User: The target is a bacterial methyltransferase small domain-containing protein: MKRSLWNEAEETLDTLFGGRLKILQKKRGYRFSIDALLLAHFAEPDPDDRVVDLGTGCGIVPLILIFRKKVKGITGVEIQPSLADLARRNAVLNRCASRFRVWEEDLRRLDQRAERESLDLVLTNPPYRRVGSGRVNPETEKALARHELQTTLEEVLRSAHYLLKEKGRLAMIYPASRVADLMRGLSKYRLEPKRVQFVHSREGDEARLVMVEALKEGHAQVKVLPPFFLYDSPGKYRPAARELFE
The starting binder is a nanobody: QVQLVESGGGLVQPGGSLRLSCAASGFTFSGYEMNWVRQPPGKGLEWVSGITSRGNIMTYADSVEGRFTIIRDNDKKMVYLQMTSLKTEDTAVYYCAKDSFGFPFTDSLLKSVKSEGQGTQVTVSS

This is the structural model for those sequences.
């Protein structure tokens, strides 16, 4: 079987871990961020876990879990056909097609397409971007954007709850500025936080991101992990942060 | 009601060729990735090959890459597996499968495969 995996006109070929992981990304549009690498590092899968990545994009989180965490099989869910195809090509590129499957589907409709309570671990790096703008004033625009973010968060949490076995786990990353909304959403969908870690640019800075591992139908308590710092100084990653991609 | 009818199996010598067919009904065929899986004697199911709903990406298990070709025809609601250079270890019951959620081929895929089709026997023997 012969086919071109890399559209050099529209895509970059990037590498992680000394060239052992190769990843195609769009030149324009979706590209993964440090958030995805942080989430993949934070997750603690067992090799035999049944794992899904909601909104998998180019497939970077599943690939890191296979490569670095020894996950034997994982499904990525992606609604955009071009990204789903890109993730599939990345699976082929890294010889992971039998271990990483991509489902081109709207994660909000998984209760119509997927078996309830079938998974051990769900991962997600949900979008938190503003959706659409108009000719409204800035205050109204901010209120609409905030509402859309909360609706998107709740849809992701509902889907995760539907998919997870009792005592299955959700691992996710989210803006630290929205940690209160995140905790309320987790409580609403009976996903009990068990591990929480805040991410900061540097020591002394406010947290930028929060990572949470939550247990479906779990009980208190939570472990708040030591904070993760990305940089020693402007432009210089700490050793621990460099390990996310080197 | 999902139905998948596999055919084209048979007895063949090592190095031989076979073409398996799968006729699909009871679902919107063009909306789903389709796969071939197989069950060798006394073993569990193995994934063999997959093809996207649009037919633009084909994937293969390492053990069959270069020897097998998956093809789909959305108009006829058919998926095929062209097998060449067959080996004794390719002996198995072959099933086609509508894409399923979860990996590695989960309990739901296993239930779906056998409830949706009877499979076709391929025996590679001298």
């Amino acid at each position: 079987m012969k086919r071109s995996l890399w559209n050099e006109a529209e895509e970059t070929l990037d590498t992680l871990f000394g060239g052992r992981l190769k990843i195609l990304q769009k030149k324009r549009g979706y590209r993964f961020s440090i958030d995805a690498l942080l989430l993949a590092h934070f997750a603690e899968p067992d090799p035999d876990d049944r794992v899904v990545d909601l909104g998998t994009g180019c497939g970077i989180v599943p690939l890191i879990l296979i490569f670095r965490k020894k996950v034997k099989g994982i499904t990525g869910v992606e609604i955009q056909p071009s990204l789903a195809d890109l993730a599939r090509r990345n699976a082929v590129l890294n010889r992971c097609a039998s271990r990483f499957r991509v489902w081109e589907e709207d994660l909000r409709r998984l209760d119509q397409r997927a078996e309830r309570e079938s998974l051990d671990l769900v991962l997600t790096n949900p979008p938190y971007r503003r959706v659409g703008s108009g000719r409204v004033n800035p205050e109204t625009e901010k209120a609409l954007a905030r509402h859309e973010l909360q609706t998107t968060l709740e849809e992701v949490l509902r889907s995760a709850h539907y998919l997870l076995k009792e005592k299955g786990r959700l691992a996710m990353i989210y803006p630290a500025s929205r940690v209160a909304d995140l905790m309320r959403g987790l409580s609403k969908y009976r996903l009990e936080p068990k591990r929480v870690q805040f991410v900061h640019s540097r020591e002394g800075d406010e947290a930028r991101l929060v990572m949470v591992e939550a247990l479906k139908e779990g009980h208190a308590q939570v472990k708040v992990l030591p904070p993760f710092f990305l940089y020693d100084s402007p432009g210089k990653y700490r050793p621990a942060a460099r390990e996310l991609f080197e | 009601q999902v139905q998948l009818v596999e055919s084209g199996g048979g007895l063949v010598q090592p190095g031989g060729s076979l073409r398996l067919s799968c006729a699909a009904s009871g679902f919107t065929f063009s909306g789903y990735e389709m796969n071939w899986v197989r069950q060798p004697p006394g073993k569990g199911l193995e994934w063999v090959s997959g093809i996207t709903s649009r037919g633009n990406i084909m994937t293969y298990a390492d053990s069959v890459e270069g020897r097998f070709t998956i093809i789909r025809d959305n108009d006829k609601k058919m998926v095929y597996l062209q097998m060449t250079s067959l080996k004794t270890e390719d002996t198995a019951v072959y099933y086609c499968a509508k894409d399923s959620f979860g990996f590695p081929f989960t309990d739901s895929l296993l239930k779906s495969v056998k409830s949706e089709g009877q499979g076709t026997q391929v025996t590679v023997s001298s």
Where do they meet?

Expert: The site combines charged target residues, including Asp85, Arg88 and Arg101, with a hydrophobic patch around Val52 and Trp103. Numbering is sequential along each chain, not an antibody scheme. Every structure, gain, loss and unchanged result here is computed rather than measured.

User: What does N35R+I57W do?

Expert: It is expected to hurt badly. Binder Asn35 originally hydrogen-bonds to target Arg101, and Ile57 rests against target Asp85 and Arg88. The variant has no reliable placement; one arginine repelling another may contribute.

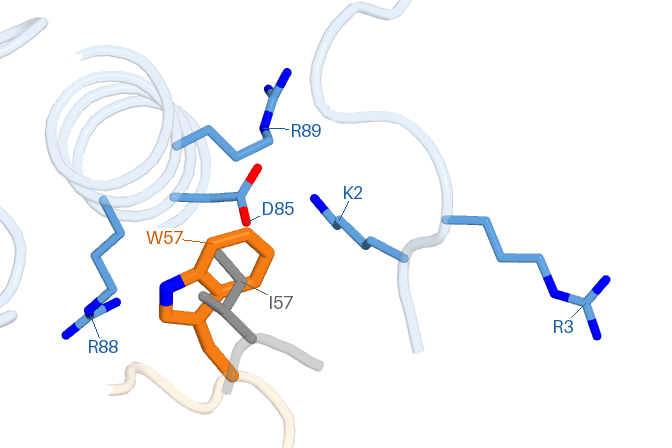
I57W, with the old side chain gray, the new orange, and target residues including Asp85 and Arg88 blue. Only one of the repeated predictions is pictured each time, with dashes for its possible hydrogen bonds; the description keeps to bonds found in a majority of the models.

User: And M58K+F103L?

Expert: The calculation strongly disfavors it. Beforehand, binder Met58 touches target Met1, while Phe103 lies against target Gly73, Ser98, Arg99 and Arg101. Afterward the docking is uncertain, and neither mutation can be singled out.

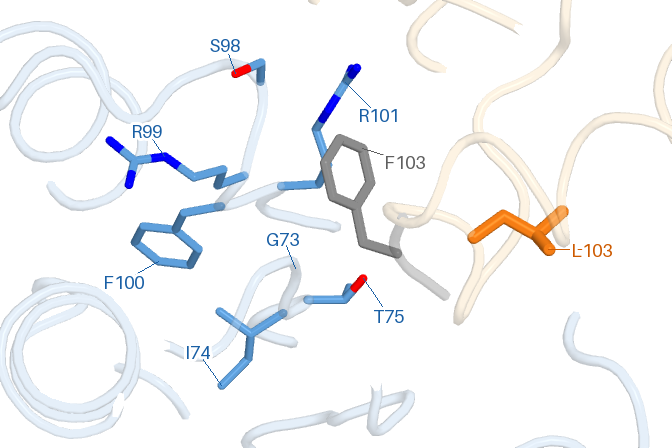
F103L near target Gly73, Ser98, Arg99 and Arg101.

User: What about I57W+M58Y?

Expert: This variant is far inferior by the score. No dependable arrangement replaces the packing against target Asp85, Arg88 and Met1. Both Trp57 variants fare poorly, suggesting excess bulk, though neither isolates it.

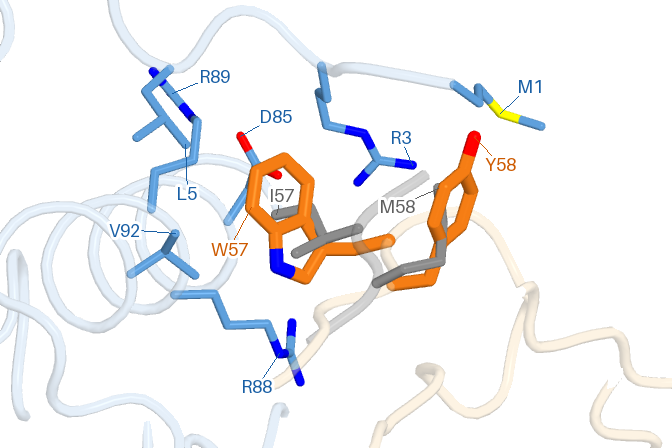
I57W+M58Y near target Met1, Asp85 and Arg88.

User: How does G102L+P104L fare?

Expert: The predicted effect is positive, making this the working design. Binder Gly102's backbone hydrogen bond to target Thr75 disappears, as does Pro104's glancing contact with target Gly73. Neither leucine holds a steady contact, but binder Thr106 gains packing and a hydrogen bond with target Glu115. Replacing flexible glycine and rigid proline may reshape the loop.

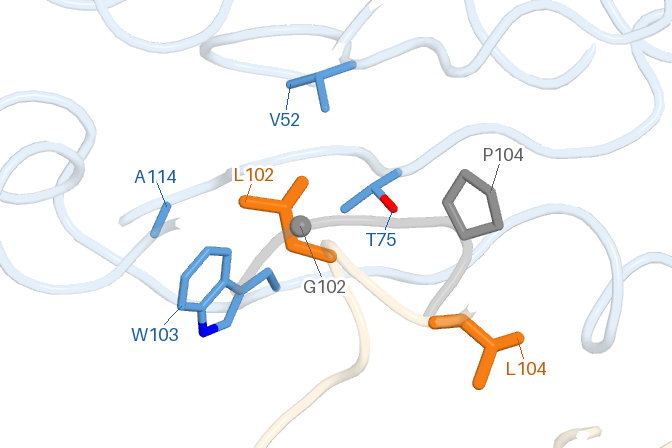
G102L+P104L near target Val52, Thr75 and Trp103, with the old binder overlaid on the new pose.

User: And T59N+F103Y?

Expert: It is heavily disfavored by the calculation. In the working design, Thr59 touches target Ala97, while binder Phe103 has no stable partner. The variant cannot be placed confidently, and those sparse contacts hardly explain why.

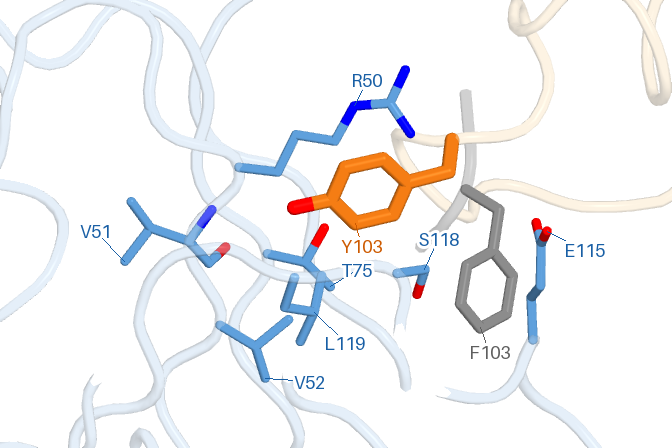
F103Y near target Arg50, Val52 and Glu115.

User: What happens with F101L+S112L?

Expert: It is superior by the score and becomes the working design. Where binder Phe101 only grazes target Thr75, Leu101 nestles against target Val52, Thr75, Trp103, Ala114 and Leu119, with a backbone hydrogen bond to Thr75. Binder position 112 has no steady contact either way. Leucine may suit this greasy patch, though the mutations are not separated.

The pose also shifts: binder Tyr32 hydrogen-bonds to target Arg113, and binder Leu102 meets target Glu115 and Ser118. Binder Asp99 loses its salt bridge to Arg113, and Thr106 releases Glu115.

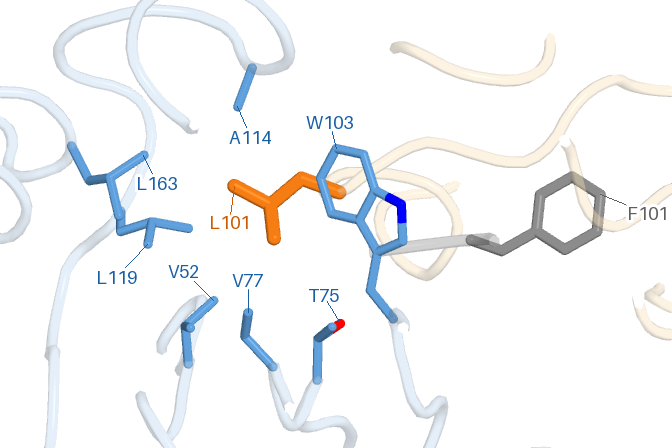
F101L near target Val52, Trp103 and Ala114, with the old binder overlaid on the new pose.

User: What about T52D+L102V?

Expert: The predicted effect is sharply negative. Binder Thr52 packs against target Arg88, and Leu102 against target Glu115 and Ser118, but their replacements' contacts are uncertain. Offering arginine an opposite charge is apparently not enough in this pairing.

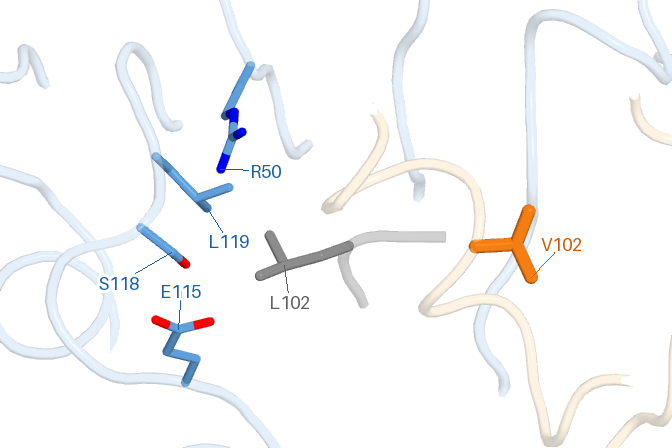
L102V near target Glu115 and Ser118, with the variant overlaid on the earlier pose.

User: And E33D+F103K?

Expert: By the score, it is much inferior. Binder Glu33 forms salt bridges with target Arg88 and Arg101, and binder Phe103 leans on Arg101. No trustworthy pose remains. Aspartate may fall short, and lysine may repel the arginine.

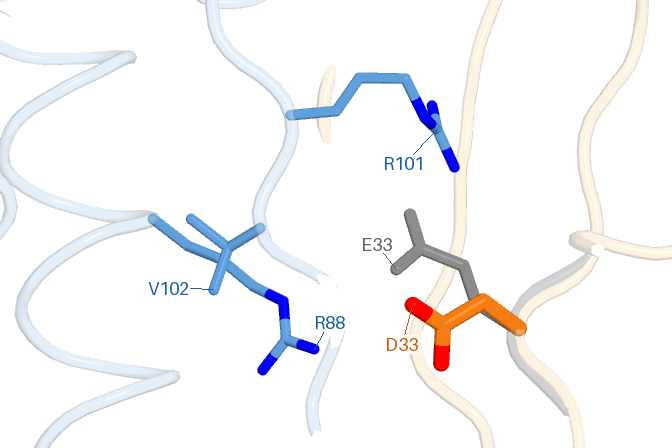
E33D near target Arg88 and Arg101, with the variant overlaid on the earlier pose.

User: How about Y32F+D99T?

Expert: It is expected to hurt considerably. Binder Tyr32 packs against and hydrogen-bonds to target Arg113, while Asp99 skims target Arg101 and Trp103. The variant's placement is unresolved; losing the tyrosine hydroxyl may matter.

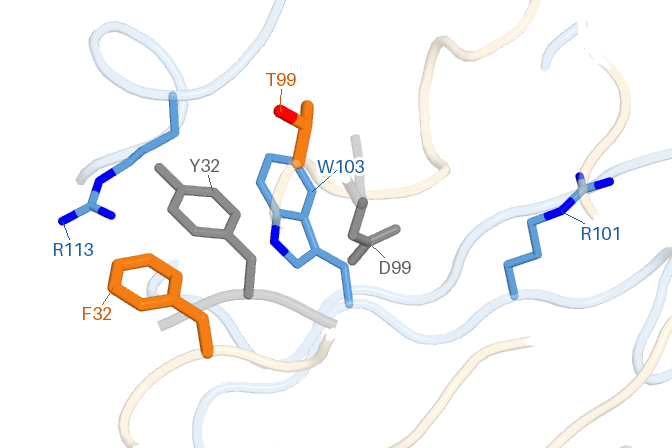
Y32F+D99T near target Arg101, Trp103 and Arg113.

User: What does M58A+L102T do?

Expert: The predicted effect is roughly neutral, so the working design stays. Neither Met58 nor Ala58 steadily contacts the target. Binder Thr102 merely brushes target Ser118 and Leu119, suggesting leucine's packing against Glu115 and Ser118 is dispensable.

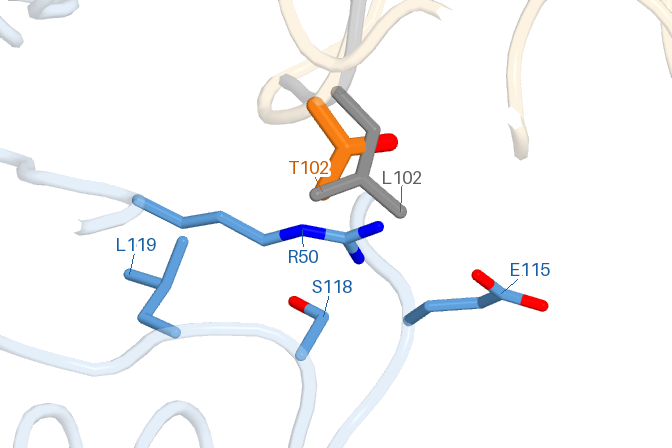
L102T near target Glu115, Ser118 and Leu119.

User: And F105Y+S108V?

Expert: The calculation favors it, and it becomes the working design. Binder Tyr105 keeps phenylalanine's packing against target Arg50 and adds a hydrogen bond to target Val51's backbone, plausibly through its hydroxyl. Binder position 108 grazes Arg50 before and after, while binder Asp107 gains a salt bridge to it. Either mutation could contribute.

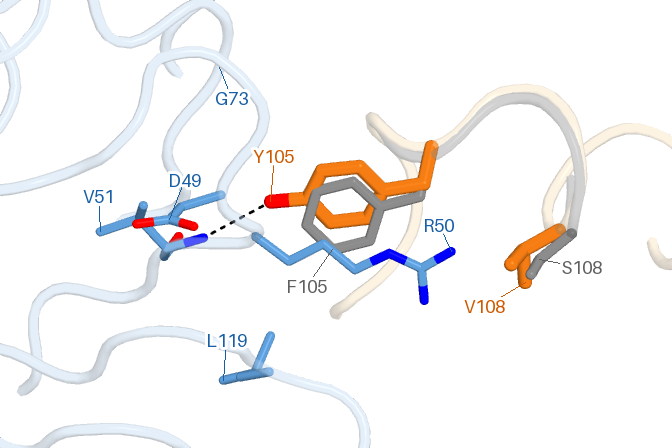
F105Y+S108V near target Arg50 and Val51.

User: What about T52R+L101Y?

Expert: It is strongly disfavored by the calculation. Binder Thr52 meets target Arg88, and Leu101 sits against target Val52, Trp103 and Ala114. The variant lacks a convincing pose, perhaps through charge repulsion at the first spot or crowding at the second.

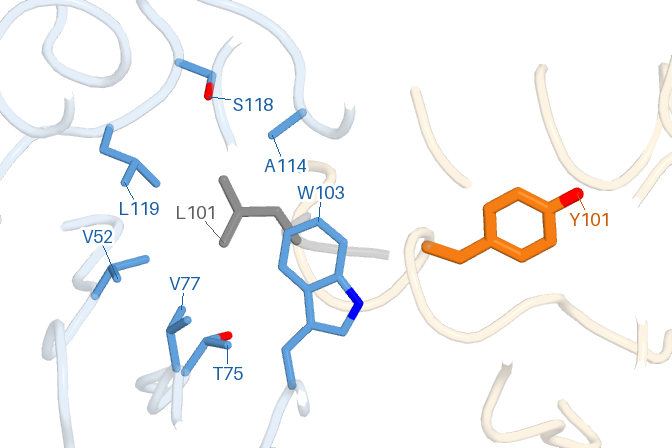
L101Y near target Val52, Trp103 and Ala114, with the variant overlaid on the earlier pose.

User: How does E33D+V108H fare?

Expert: A large negative effect is predicted. Binder Glu33's bridges to target Arg88 and Arg101 vanish, along with Val108's light touch on target Arg50; neither replacement makes lasting contact. Both Asp33 variants suggest that glutamate's reach matters, without isolating it.

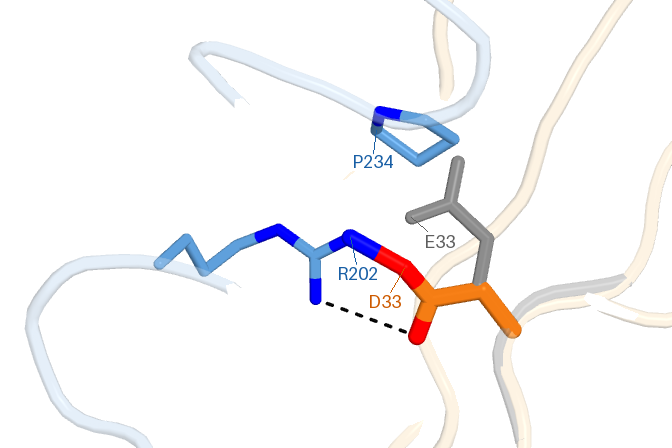
E33D with target Arg202 and Pro234, the old binder overlaid on the new pose.

User: And R54W+F103W?

Expert: This pair is expected to hurt greatly. Binder Arg54 bridges to target Asp85 and Glu104, despite target Arg88's nearby positive charge, and binder Phe103 rests on target Arg101. The new contacts are uncertain, but tryptophan cannot form those salt bridges, which may explain the decline.

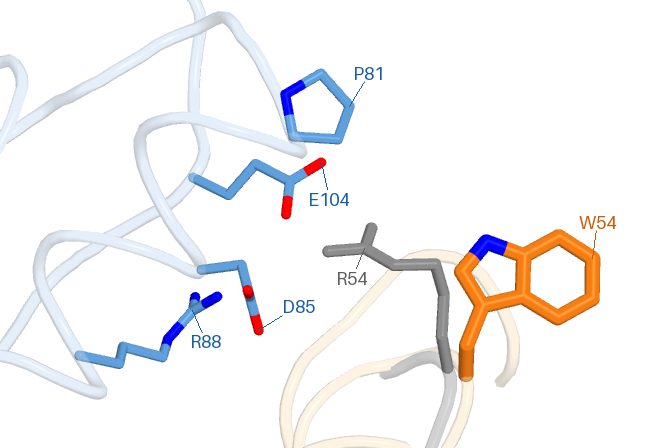
R54W near target Asp85, Arg88 and Glu104.

User: Which design is best overall?

Expert: The one carrying F101L+G102L+P104L+F105Y+S108V+S112L is far superior to the start by the score, with a confidently predicted interface.
Its sequence is: QVQLVESGGGLVQPGGSLRLSCAASGFTFSGYEMNWVRQPPGKGLEWVSGITSRGNIMTYADSVEGRFTIIRDNDKKMVYLQMTSLKTEDTAVYYCAKDSLLFLYTDVLLKLVKSEGQGTQVTVSS

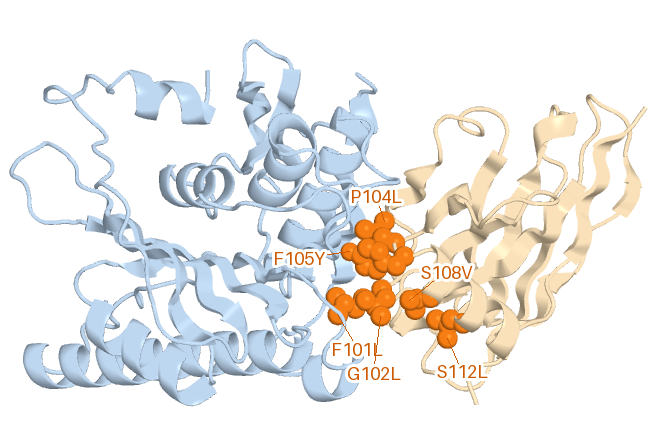
The final complex, with the target pale blue, the binder pale orange and mutated side chains as orange spheres.

User: What does this target want from a binder?

Expert: The predictions favor matched charges: binder Glu33 facing target Arg88 and Arg101, Arg54 facing target Asp85 and Glu104, and Asp107 facing target Arg50. Polar binder residues Tyr32, Asn35, Asn56 and Tyr105 supply hydrogen bonds to target Arg113, Arg101, Asp85 and the Val51 backbone, respectively.

For packing, they favor moderately sized hydrophobic side chains: binder Leu101 on the target's Val52 and Trp103 patch, and Leu104 against target Gly73, Ile74, Arg99 and Arg101. The binder's aromatic Trp47 and Phe103 and compact Thr52, Ile57 and Thr59 are retained.

The calculations discourage shortening binder Glu33, removing Arg54's charge, putting arginine at 35 or 52, enlarging 57 or 101, and replacing Phe103. Each caution is an inference, since every variant pairs two mutations.